Interviewer: Which surface does this small binder cover on its target, the ribosomal protein L7AE from Bacillales incertae sedis?

Target: MAYDELRRASRRIVGAKAVRRALEAGGVRLVVVARDAEEHVIAPIVALARRTGVPIELVDSMVELGRASGIDVGASVVALPREEE

Starting binder: MPMFEMTRKQLYEFMKEQYEEAAKITDDELQENVVDDQIDLLPALIPRAKKAAKKAKNKKLKKRLEELVIVAKRYYRKFKRLKRKVRRRIRRSR

Backbone model:
């Protein structure tokens, strides 16, 4: 489940702008998107993740996505970087 | 909770909390990313809220949506100012 993956990760990339940059750089293994985020914000991210073959998971709310990422601020998009161990 | 369904009091308290929690973040890179997310989200919802307010048949709903626009604009400005502070701090800490 996306929330378990988010909680276990040692690093998280938070925010649509940061996630877009990370996808362009090619080091992302998972993108998590909040269903209640604005479509104009998330649509370019979803398109880019699909073009680059990165899996996308949806979660119900920005508030919960933020909390699962270790912050008390809502997040529209969070990405998990590839592990290098 | 959807912002479109919040009362005026709920909206103000929600956005105040979002701003205060963002301002408390100590990791500069994380703080910038979180602030950028808010700067992208708040103006994106304003046209939707304005359109919904024009179509609203209920005076309470119309007023609530108009308040959403006001609060979103106010906090958009606050987050932009916070971004400038964060960017200045990042430049100095190199």

Designer: It covers a patch of loops and neighbouring helices. The target offers backbone groups at A16, G74 and S76, greasy side chains at V14, M62 and V73, and charges at K17, E38 and D72. Every structure and binding change here is a computed prediction, unconfirmed by measurement.

Interviewer: The opening round changes the binder's second helix with N33->V. What happens?

Designer: N33 rests against the target's A18, and replacing it is expected to hurt badly. The model finds no reliable placement for the binder. Valine's branched side chain may suit this helical position poorly.

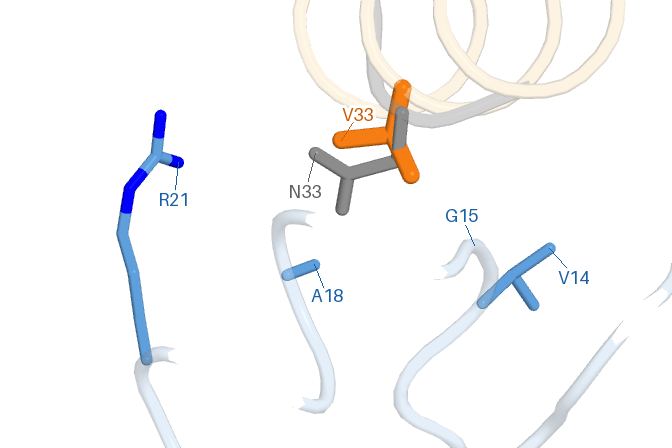
N33->V near the target's V14, G15, A18 and R21, with the old side chain gray, the new one orange and target residues blue. The close-ups each come from a single predicted structure, whose polar contacts are dashed; the description keeps to bonds found in a majority of the models.

Interviewer: What about E21->M + L30->V?

Designer: E21 lies against the target's similarly charged D72, while L30 touches its V14 and I71. The pair is expected to hurt severely, and again no trustworthy complex emerges. Shortening L30 might cost a hydrophobic contact, but either mutation could be responsible.

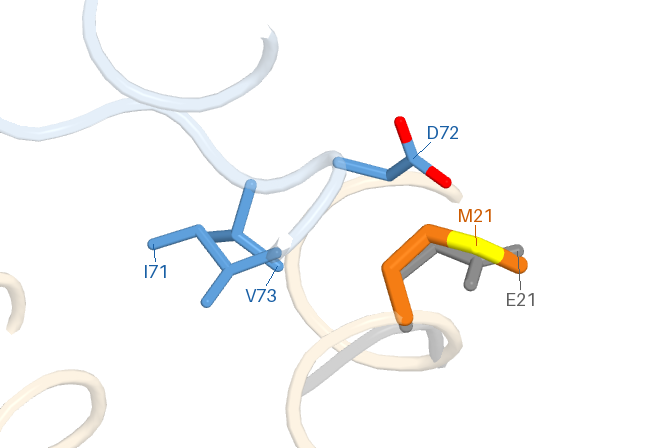
E21->M beside the target's I71, D72 and V73.

Interviewer: And L41->N?

Designer: L41, in the second helix, leans on the target's E38 and M62. This mutation is expected to help, and it enters the working design. Asparagine hydrogen-bonds to the backbone of the target's E38 and fits against its V41 and M62. The gain plausibly comes from giving that backbone a polar partner, which leucine's side chain cannot be.

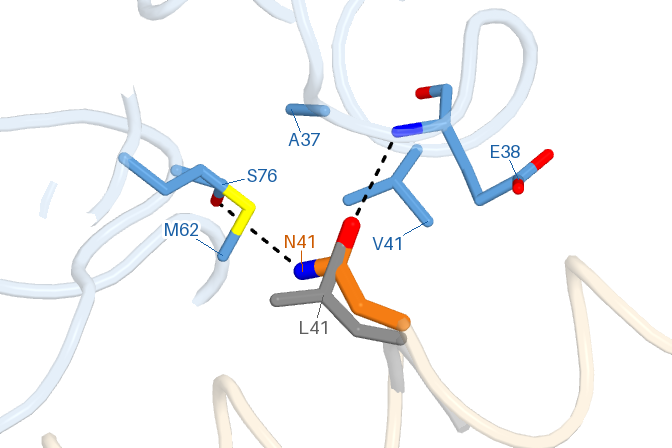
L41->N among the target's A37, E38, V41, M62 and S76.

Interviewer: How does D37->I fare?

Designer: D37 sits against the target's G15 and S76, hydrogen-bonding to the backbones of A16 and S76 and to the S76 side chain. Isoleucine is expected to hurt greatly. No dependable binding arrangement appears, probably because a hydrocarbon side chain cannot satisfy those polar groups.

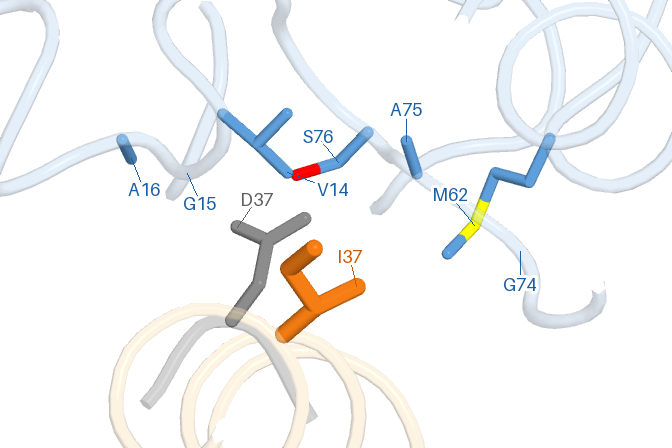
D37->I with the target's V14, G15, A16, M62, G74, A75 and S76.

Interviewer: What comes of D36->Q + P47->K?

Designer: The binder's D36 touches the target's K17, and P47 has no lasting target contact. Together the mutations are expected to help, so both carry forward. Q36 still meets K17, K47 stays off the interface, and the binder's K83 no longer sits near the like-charged K17. Less repulsion could contribute, as could removing a proline from the second helix, but the effects cannot be separated.

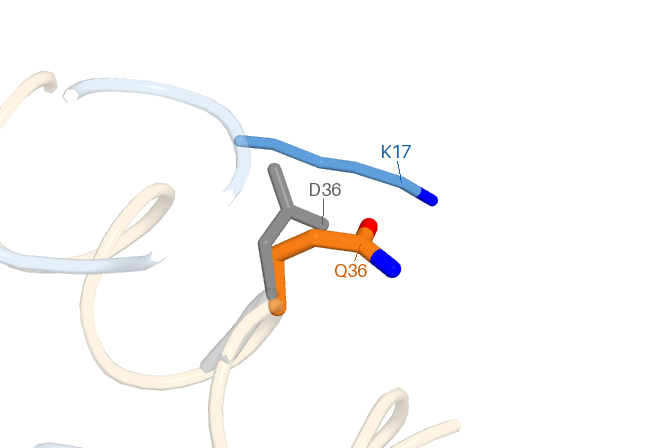
D36->Q next to the target's K17.

Interviewer: Next comes Q18->M + L45->P.

Designer: Q18, in the first helix, touches the target's V73 and hydrogen-bonds to its G74 backbone. L45 only grazes the target's E38. The pair is expected to make little difference, and the working design stays. M18 keeps the V73 contact without the hydrogen bond, while P45 rests on E38. That bond seems dispensable here, unless one mutation offsets the other.

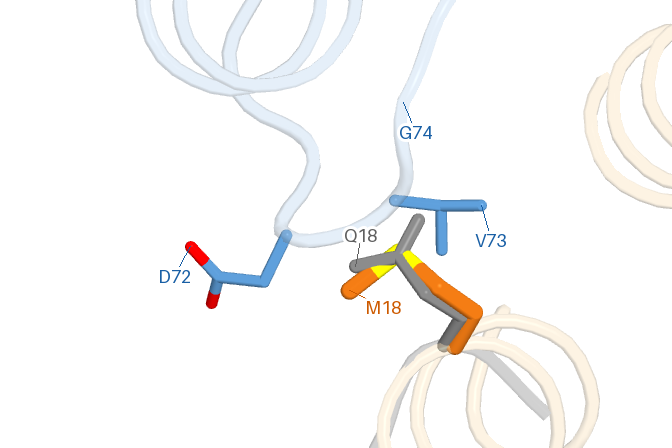
Q18->M beside the target's D72, V73 and G74.

Interviewer: And Q18->L by itself?

Designer: It replaces the same glutamine, with its links to the target's V73 and G74, and is expected to hurt a great deal. Leucine keeps the V73 contact and loses the bond, just as methionine does, so the contacts don't explain the difference. Perhaps a flexible, unbranched side chain fits better.

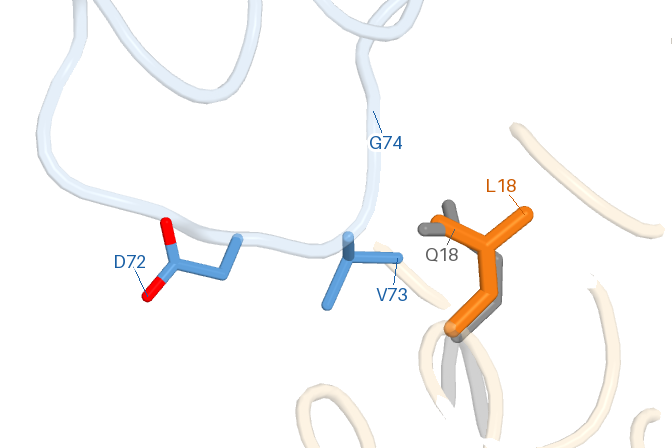
Q18->L beside the target's D72, V73 and G74.

Interviewer: What does E21->H + Q38->E do?

Designer: E21 adjoins the target's D72, and the binder's Q38 touches the target's V73 and hydrogen-bonds to its G74 backbone. This combination is expected to hurt. H21 gains a hydrogen bond to the D72 backbone, but the new glutamate keeps only the V73 contact. It lacks glutamine's amide donor, which may outweigh the gain, though neither mutation is tested alone.

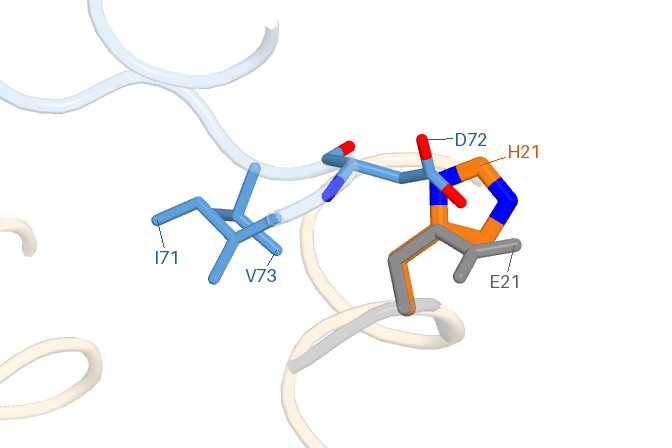
E21->H near the target's I71, D72 and V73.

Interviewer: How about Q18->T + A22->I?

Designer: Both original residues touch the target's V73, with Q18 also bonding to G74. The round is expected to hurt binding. T18 hardly reaches V73 and loses the bond, I22 lies against V73, and the binder's Q38 loses its contact there. Threonine may be too short, or isoleucine may crowd its neighbours.

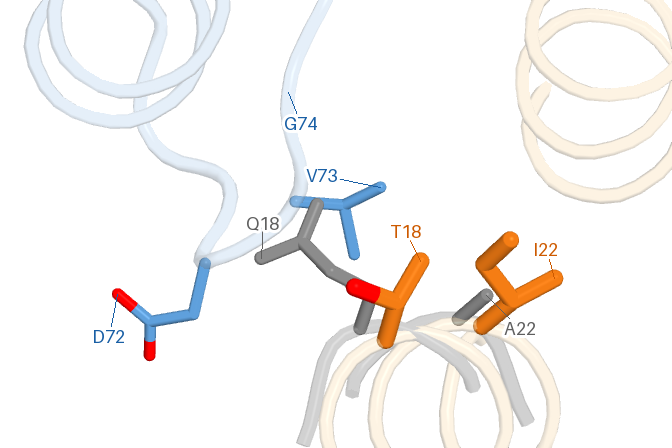
Q18->T + A22->I around the target's D72, V73 and G74.

Interviewer: Then P43->D + A44->F?

Designer: In the second helix, P43 makes no consistent target contact and A44 touches the target's E38. These mutations are expected to help, and both join the working design. F44 spreads across the target's E38, H40 and V41, while D43 stays clear. The binder's M1 and P2 now meet the target's D36, and L45 settles against E38, although the binder's D40 no longer nestles against the target's K17. Wider coverage or a helix freed of proline could each explain the gain.

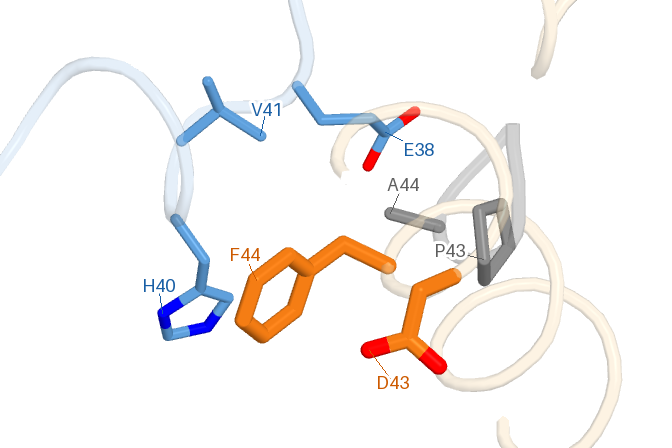
P43->D + A44->F with the target's E38, H40 and V41.

Interviewer: What is the prediction for D37->H + N41->I?

Designer: D37 bonds to the target's A16 and S76, and N41 to its E38 backbone. Changing both is expected to hurt substantially. H37 preserves the aspartate's hydrogen bonds, whereas I41 loses its bond and merely brushes the target's M62 and S76. The binder's M1, P2 and L45 lose their contacts too. That points toward position 41, without clearing the histidine.

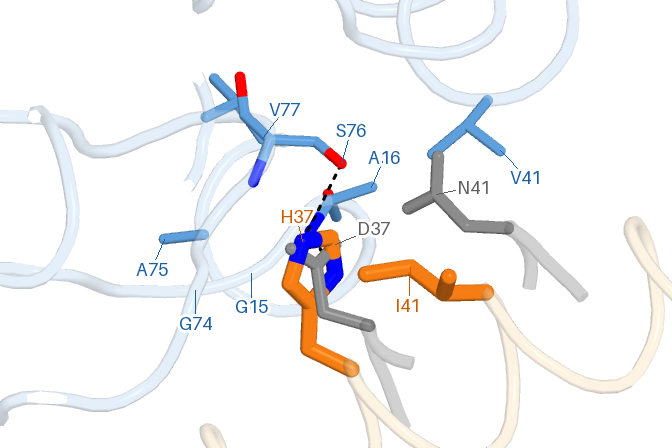
D37->H + N41->I amid the target's G15, A16, V41, G74, A75, S76 and V77.

Interviewer: And M1->P + R48->E?

Designer: The backbone of M1 hydrogen-bonds to the target's D36, and R48 forms a salt bridge with its E38. The pair is expected to hurt heavily. P1 only skims D36, and E48 touches the target's H40 with the bridge gone. Placing an acid near the acidic E38 is a likely cause, though the lost backbone bond may also count.

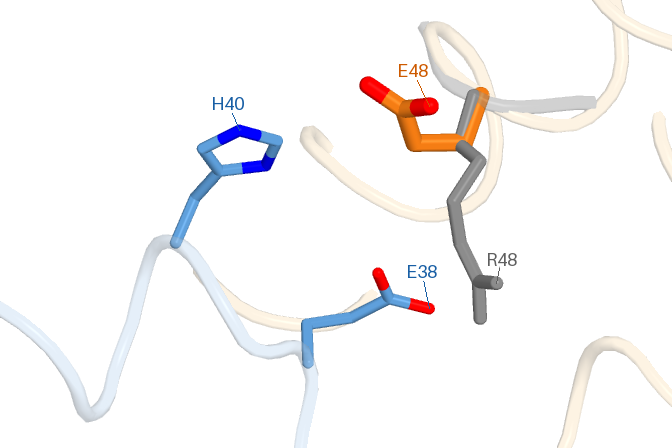
R48->E near the target's E38 and H40.

Interviewer: What about N41->H?

Designer: N41 bonds to the target's E38 backbone and touches its E38, V41 and M62. Histidine is expected to hurt sharply. It keeps all of that and also reaches the target's A37 and S76, yet the binder's M1 loses its bond and L45 its contact. The ring may be too bulky, nudging the binder out of position despite the added contacts.

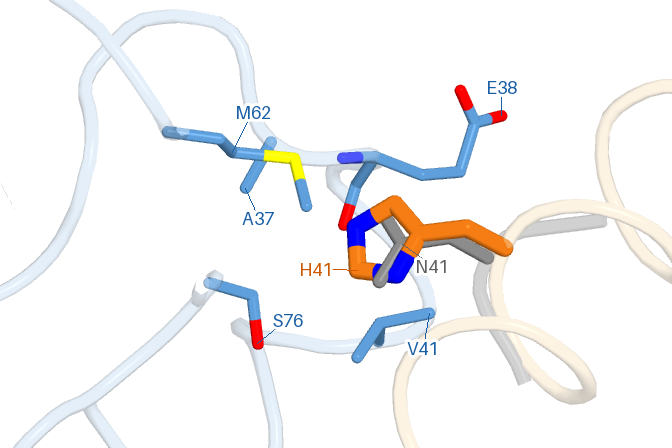
N41->H among the target's A37, E38, V41, M62 and S76.

Interviewer: How does F44->A + A56->S turn out?

Designer: F44 covers the target's E38, H40 and V41, while A56 lies in a loop without steady target contact. Binding is expected to stay about the same, so neither is adopted. A44 retains only the E38 contact, and S56 remains off the interface. The ring therefore looks optional, which suggests that the earlier gain may owe more to replacing P43.

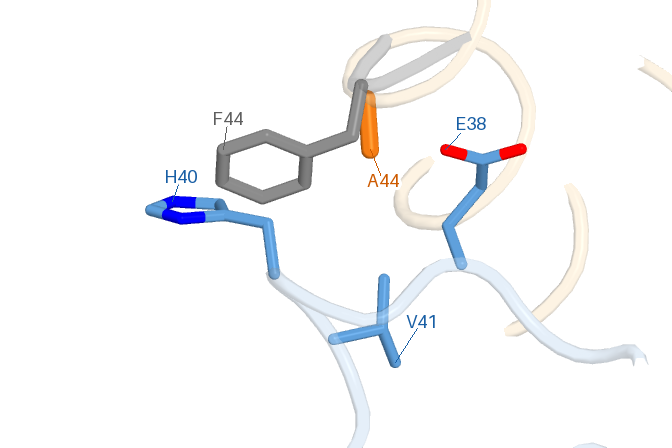
F44->A with the target's E38, H40 and V41.

Interviewer: And D40->E + L45->F?

Designer: D40 forms a salt bridge with the target's K17, and L45 touches its E38. This is expected neither to help nor to hurt appreciably, leaving the working design unchanged. E40 sits loosely by the target's A16, K17 and V41, and F45 keeps the E38 contact. The binder's D37 fits closer to the target's S76, while M1 and P2 let go of its D36. The bridge and those terminal contacts thus appear negotiable.

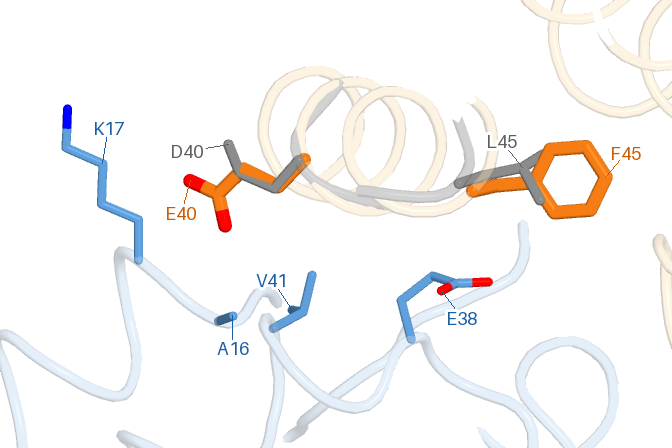
D40->E + L45->F near the target's A16, K17, E38 and V41.

Interviewer: What happens with N33->Y + N41->I?

Designer: N33 touches the target's A18, and N41 holds its E38 backbone beside V41 and M62. The pair is expected to hurt markedly. Y33 reaches the target's V14 as well as A18, but I41 keeps only M62, and the binder's M1, P2 and Q36 lose their contacts. Isoleucine again gives up the backbone bond, a plausible cause, although tyrosine may share the blame.

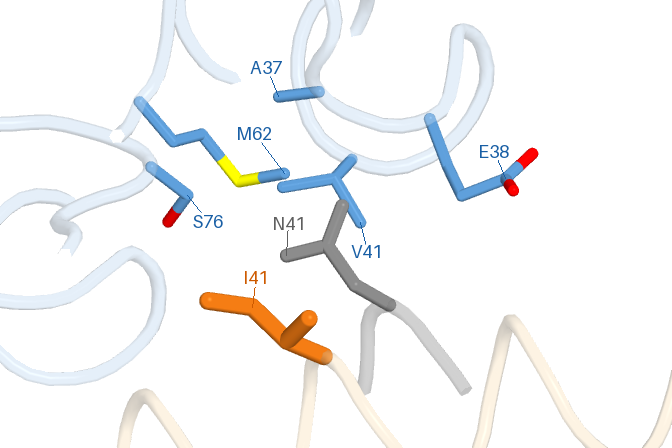
N41->I among the target's A37, E38, V41, M62 and S76.

Interviewer: Which design comes out best overall?

Designer: The one carrying D36->Q + L41->N + P43->D + A44->F + P47->K. It is predicted to bind far better than the start, with a confidently modelled interface.

Its sequence is: MPMFEMTRKQLYEFMKEQYEEAAKITDDELQENVVQDQIDNLDFLIKRAKKAAKKAKNKKLKKRLEELVIVAKRYYRKFKRLKRKVRRRIRRSR

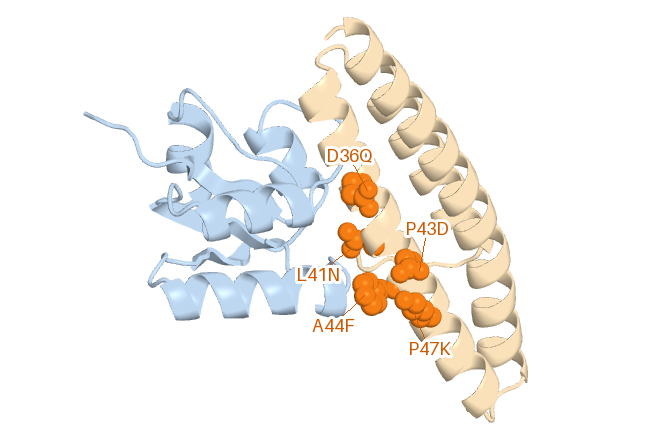
The final complex, with the target pale blue, the binder pale orange and side chains that differ from the start as orange spheres.

Interviewer: So what does this target want from a binder?

Designer: The predictions favor well-fitted polar side chains that bond to its loop backbones: the binder's D37 for the target's A16 and S76, Q18 and Q38 for G74, and N41 for E38. Position 41 appears to need both a small size and a hydrogen bond, while position 18 may tolerate flexible methionine.

Around these, the favored design keeps N33 against the target's A18 and a positive R48 facing its E38. It also sets hydrophobic F14, L30 and V34 against the target's V63, V14 and V73, respectively. Binder positions 40, 44 and 45 seem more forgiving, and replacing the prolines at 43 and 47 accompanies predicted gains.

The predictions argue against leucine at binder position 18, valine at 33, isoleucine at 37, and histidine or a greasy side chain at 41. On the weaker evidence of paired mutations, they also discourage acids at 38 and 48.